# Binder edits against a SnoaL-like domain-containing protein

The target is a SnoaL-like domain-containing protein from Alphaproteobacteria.

Target sequence: MPYTGPFEDRLAIRELLETYADAVTRCDAEAWGATWAEDAQWSLPDYPELGTTKGRPAIVAMWVEAMKSYPGIMFEAWPGSIEIDGDTAVMRSYTSEVYDQDGTTMRDRGLYEDTCVKIDGKWLFKSRSFRNIHRQHAPKGC

Starting minibinder: SDLKDMNSKEREEVFFRLLRIAREMRDNGGAHLGAQERGAVIQKLREKKREVRQAMKEDPVFRRAVREEAKEFSRIVDQL

All structures and binding effects here are model predictions, not experimental findings.

## Variant 1: R17→K

Does R17→K in the binder's first helix improve on the reference, the best design so far?

Result: The edit is predicted to be harmless, and the reference stays. Lysine still lies against target E49 but loses arginine's salt bridge, which therefore seems dispensable here.

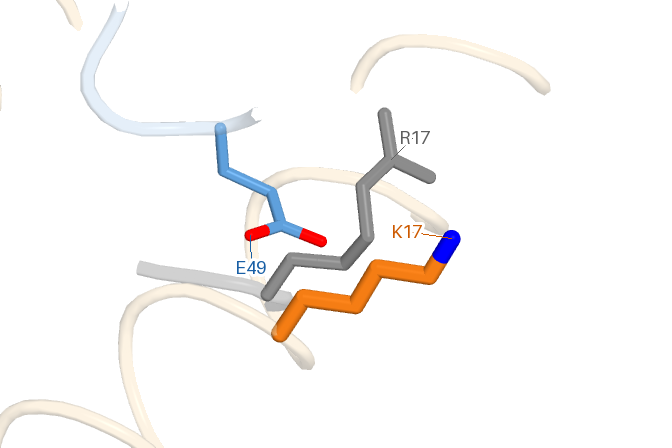
R17→K beside target E49, with the old side chain gray, the new one orange and target residues blue. In every panel, a dashed line is a polar contact in that particular model; the description keeps to bonds found in a majority of the models.

## Variant 2: E37→K and A40→P

What do E37→K and A40→P do in the second helix?

Result: They are predicted to weaken binding and are dropped. K37 keeps the hydrogen bond to target Y112 and removes a like-charge pairing with target E97, while P40 adds contact with target A66. However, the binder's loop loses backbone hydrogen bonds to target R135. Proline may distort the helix, but neither edit is tested alone.

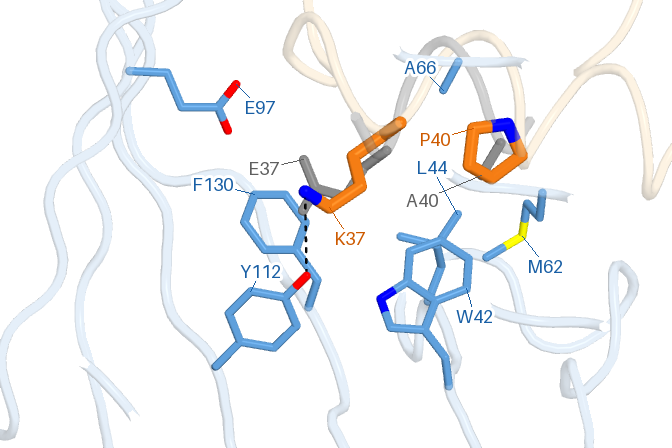
E37→K and A40→P among target W42, L44, M62, A66, E97 and Y112.

## Variant 3: Q36→R

How does Q36→R, early in the second helix, fare?

Result: The predicted effect is negative, so Q36 stays. Glutamine nestles against target V24, W42 and W63, hydrogen-bonding to W63. Arginine trades these for contact with target F75 and a salt bridge to E97. This largely aromatic pocket appears to suit the shorter, neutral amide.

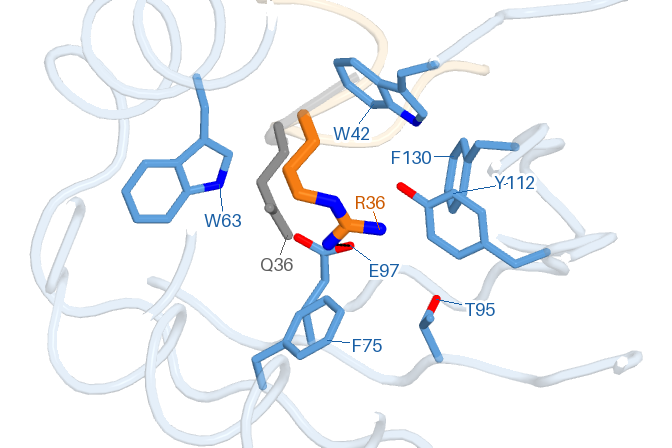
Q36→R with target W42, W63, F75 and E97.

## Variant 4: E24→Y, E37→R and K48→P

What follows from E24→Y in the first helix, with E37→R and K48→P in the second?

Result: By the model, this variant is far less likely to bind, and it is discarded. In the reference, E24 and K48 only graze the target, while E37 sits against target L44, Y112 and F130. The variant cannot be placed reliably, so its contacts offer no explanation.

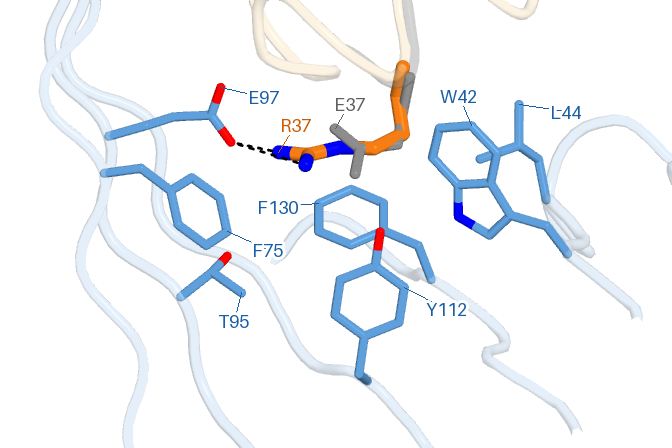
E37→R near target L44, E97, Y112 and F130.

## Variant 5: V14→F

Does V14→F in the first helix matter?

Result: It is predicted to strengthen binding and becomes the reference. Valine has no lasting contact with the target, whereas phenylalanine reaches target E49. The larger ring plausibly covers the nonpolar stem of that glutamate.

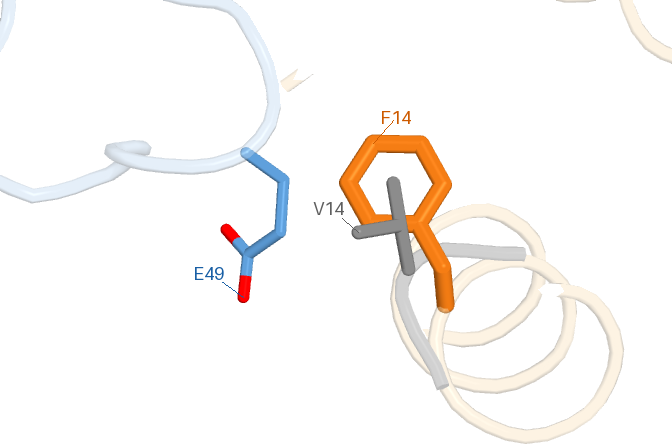
V14→F beside target E49.

## Variant 6: E69→R

What does the charge reversal E69→R do in the third helix?

Result: Predicted binding is essentially unchanged, and the edit is not kept. Neither side chain engages the target steadily, which probably explains the indifference to charge.

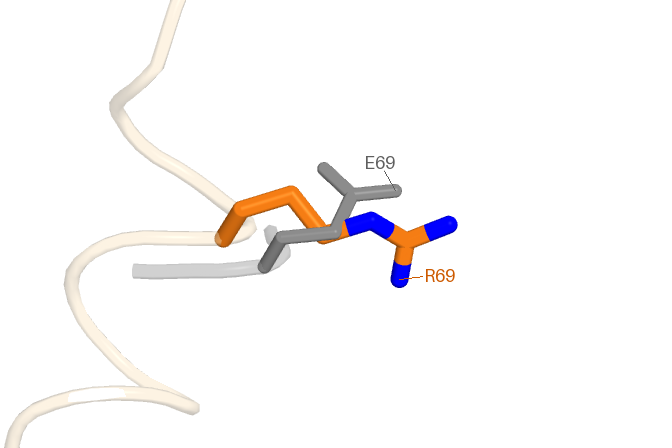
E69→R, with no target residue near enough to draw.

## Variant 7: R20→Y and G39→P

How do R20→Y in the first helix and G39→P in the second compare with the reference?

Result: They are predicted to be very harmful, and both are dropped. Y20 gives up arginine's salt bridge to target E49. P39 rests against target A66, but contacts with target N132, F130 and E65 disappear elsewhere. The lost charge pair, proline's strain on the helix, or both could be responsible.

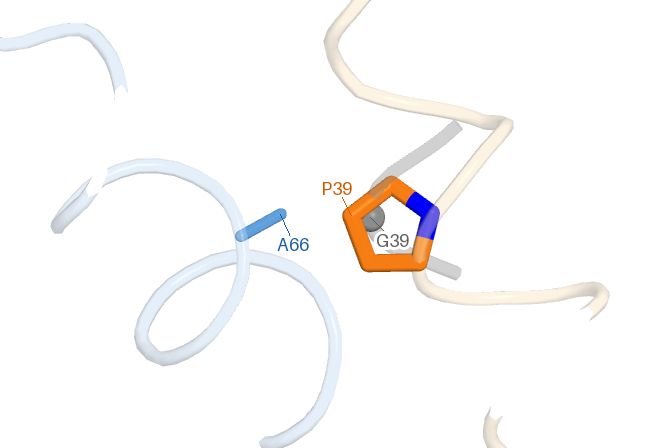
G39→P beside target A66.

## Variant 8: G30→D, A31→W and E37→Y

What happens when the loop edits G30→D and A31→W accompany E37→Y?

Result: The predicted effect is negative, and the reference stands. D30 keeps its backbone hydrogen bond to target R135, while W31 exchanges its own for contact with target H137. Y37 reaches target Y47, R131 and N132 but loses the hydrogen bond to Y112. Binder L33 also leaves target Y47 and F130, suggesting that the added bulk displaces the loop.

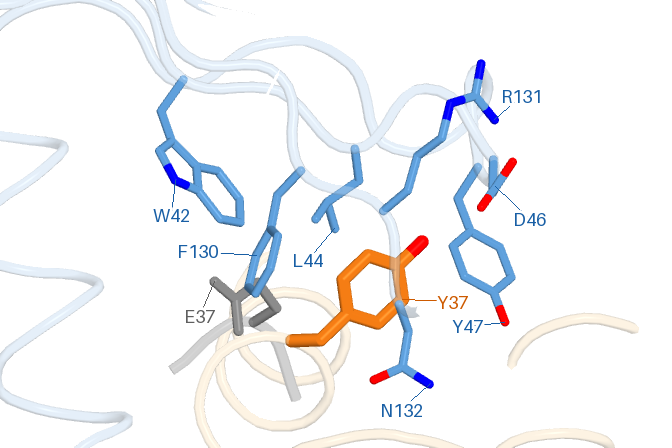
E37→Y among target L44, Y47, F130, R131 and N132.

## Variant 9: G39→A

What is the effect of G39→A in the second helix?

Result: It is predicted to be harmless but no improvement, so glycine stays. Alanine firms up the contact with target A66, while binder A40 loses touch with target W42. There is evidently room for a methyl group, so variant 7 probably does not reflect a strict need for glycine.

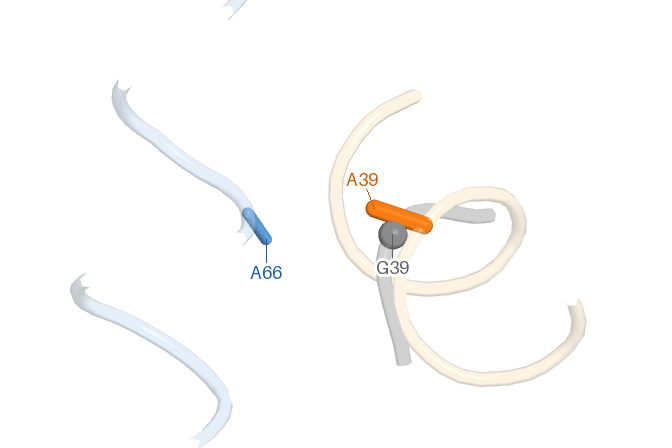
G39→A beside target A66.

## Variant 10: A40→V and R46→K

How does the second helix respond to A40→V and R46→K?

Result: The pair is predicted to be helpful and is carried forward. V40 retains alanine's contacts with target W42 and M62 and adds L44, plausibly filling this hydrophobic patch better. K46 loses arginine's marginal contact with target E65. This comparison alone cannot divide the credit.

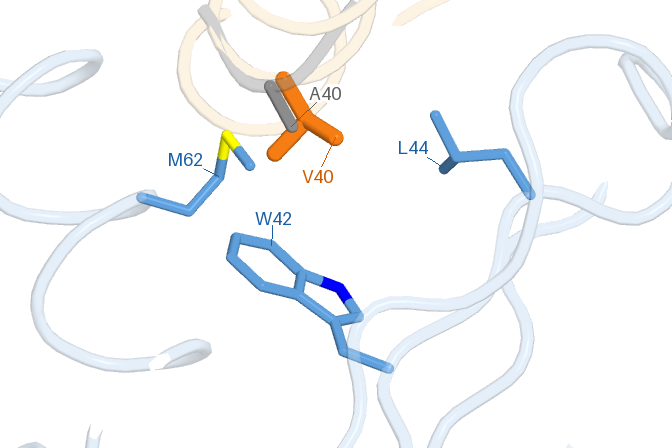
A40→V with target W42, L44 and M62.

## Variant 11: R23→Y, R38→K and V66→I

What comes of R23→Y, R38→K and V66→I, one in each helix?

Result: The model makes this variant more likely to bind, and it becomes the reference. Where R38 only brushes target Y70, K38 hydrogen-bonds to target Y99 and Q101, despite the nearby positive charge of target R135. Positions 23 and 66 have no steady target contact before or after. The new hydrogen bonds may help, but so may changes within the binder's fold.

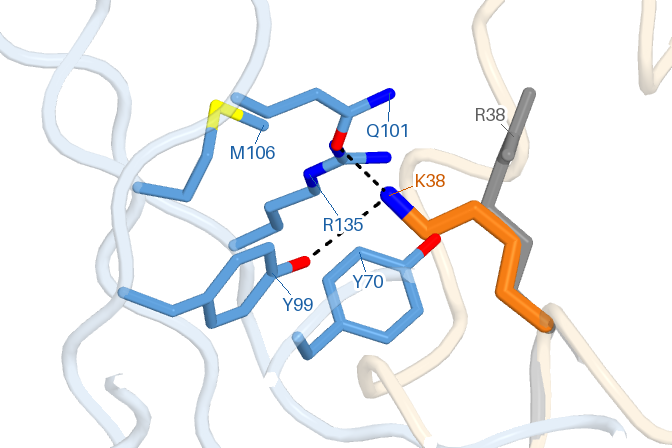
R38→K with target Y70, Y99, Q101 and R135.

## Variant 12: I21→T and Q36→R

How does Q36→R fare alongside I21→T in the first helix?

Result: The pair is predicted to weaken binding greatly and is set aside. T21 hydrogen-bonds to target E49 but loses isoleucine's nonpolar contact with E49 and L50, and binder R17 loses its salt bridge. R36 again pairs with target E97 while giving up the W42 contact and the W63 hydrogen bond. As in variant 3, new polar bonds do not seem to repay a disturbed fit.

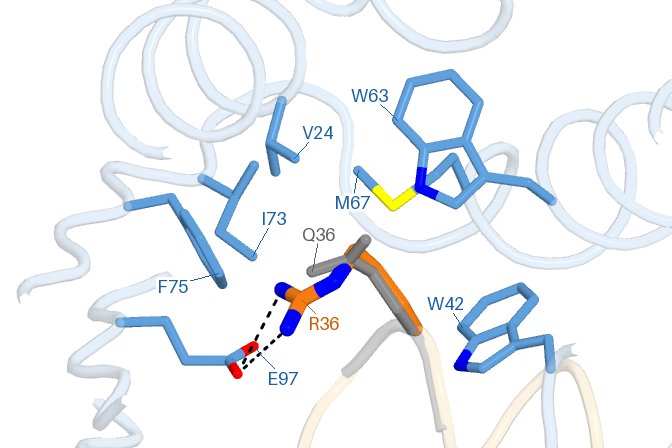
Q36→R among target V24, W42, W63, M67, F75 and E97.

## Variant 13: K44→N

What does K44→N do in the second helix?

Result: It is predicted to be harmful, so K44 remains. Lysine stretches along target L50 and M62 and hydrogen-bonds to T53. Asparagine keeps only L50, probably because it is too short.

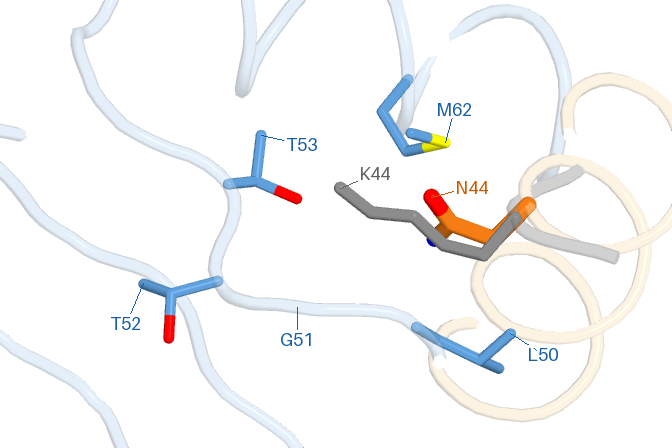
K44→N with target L50, T53 and M62.

## Variant 14: V40→A

What happens when V40→A restores the starting residue?

Result: By the model, the binder is less likely to bind, and V40 is retained. Alanine still meets target W42 and M62 but no longer reaches L44. This isolates position 40 and supports crediting valine in variant 10.

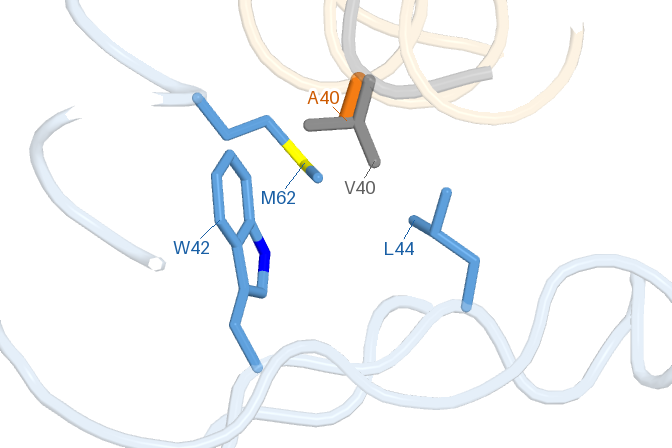
V40→A with target W42, L44 and M62.

## Variant 15: S1→D, K44→E and L45→H

What do S1→D at the N-terminus and K44→E and L45→H in the second helix do together?

Result: The predicted effect is strongly negative, and none is kept. D1 loses serine's faint contact with target P48 and E49. E44 still lies along target L50 and M62 but, like N44, lacks the T53 hydrogen bond. H45 puts a polar ring against L50, which binder I21 and K48 no longer touch. Poorer burial of that leucine may contribute, though the edits cannot be separated.

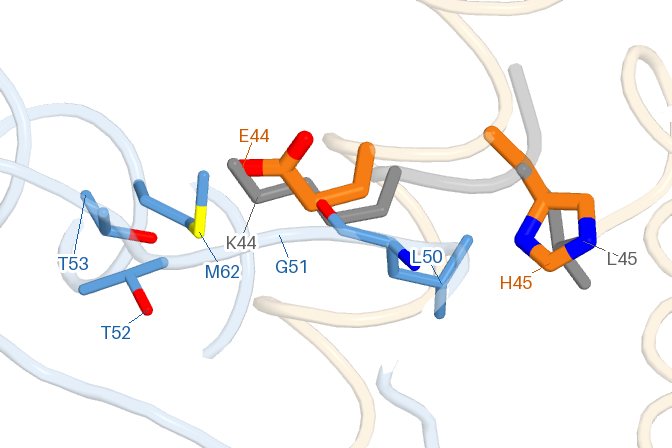
K44→E and L45→H with target L50, T53 and M62.

## Variant 16: R17→H

How does R17→H in the first helix compare?

Result: It is predicted to weaken binding, so R17 stays. Histidine still touches target E49, with a hydrogen bond replacing the salt bridge. Lysine also lacks that bridge yet is tolerated in the starting design, so length or positive charge may matter more than the bridge itself.

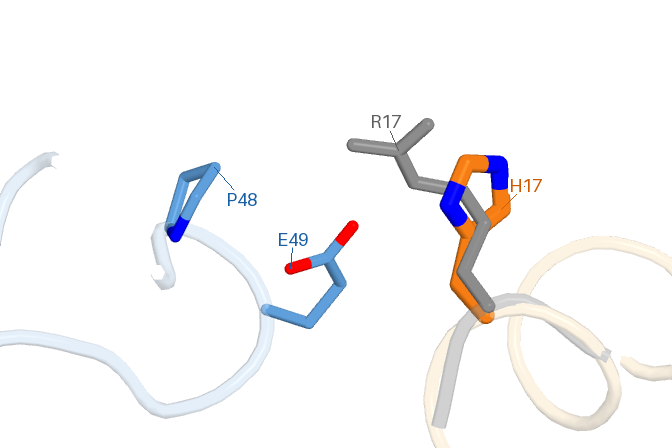
R17→H beside target P48 and E49.

## Variant 17: L33→G

What does L33→G do in the loop?

Result: The edit is predicted to be harmful and is dropped. Leucine sits against the rings of target Y47 and F130. Glycine loses that packing, and binder H32 loses its backbone hydrogen bond to target N132. New backbone bonds to target R135 and Y47 apparently cannot replace the hydrophobic anchor.

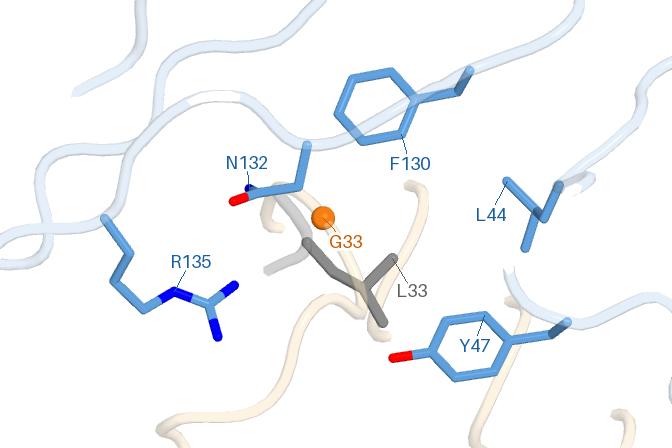
L33→G with target Y47, F130, N132 and R135.

## What the target wants from a binder

The best design is variant 11, carrying V14→F, R23→Y, R38→K, A40→V, R46→K and V66→I. It is predicted to be far more likely to bind than the starting design, with a confidently modelled interface.

Final sequence: SDLKDMNSKEREEFFFRLLRIAYEMRDNGGAHLGAQEKGVVIQKLKEKKREVRQAMKEDPVFRRAIREEAKEFSRIVDQL

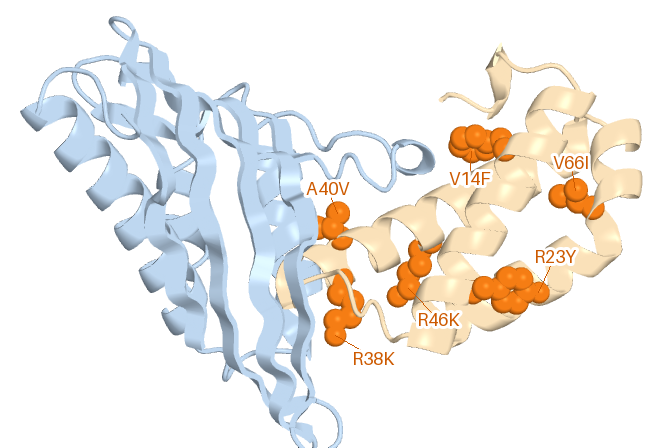
The final complex, with the target pale blue, the binder pale orange and side chains that differ from the start as orange spheres.

The binder's second helix and the loop before it carry most of the interface. The predictions favor hydrophobic side chains at binder 33, against target Y47 and F130, and at 40, where valine spans target W42, L44 and M62. They favor glutamine at binder 36, bonded to target W63, and a long lysine at 44, reaching target T53. In the first helix, they favor phenylalanine at 14 and a long, positive residue at 17, both against target E49.

Binder I21 and L45 against target L50, E37 bonded to target Y112, and K38 bonded to target Y99 and Q101 belong to the best design, but are tested only in combined edits.

The predictions argue against arginine at binder 36, histidine at 17 and shorter side chains at 33, 40 or 44. With less certainty, they also disfavor prolines in the second helix, added bulk in the loop and polar replacements at 21 or 45.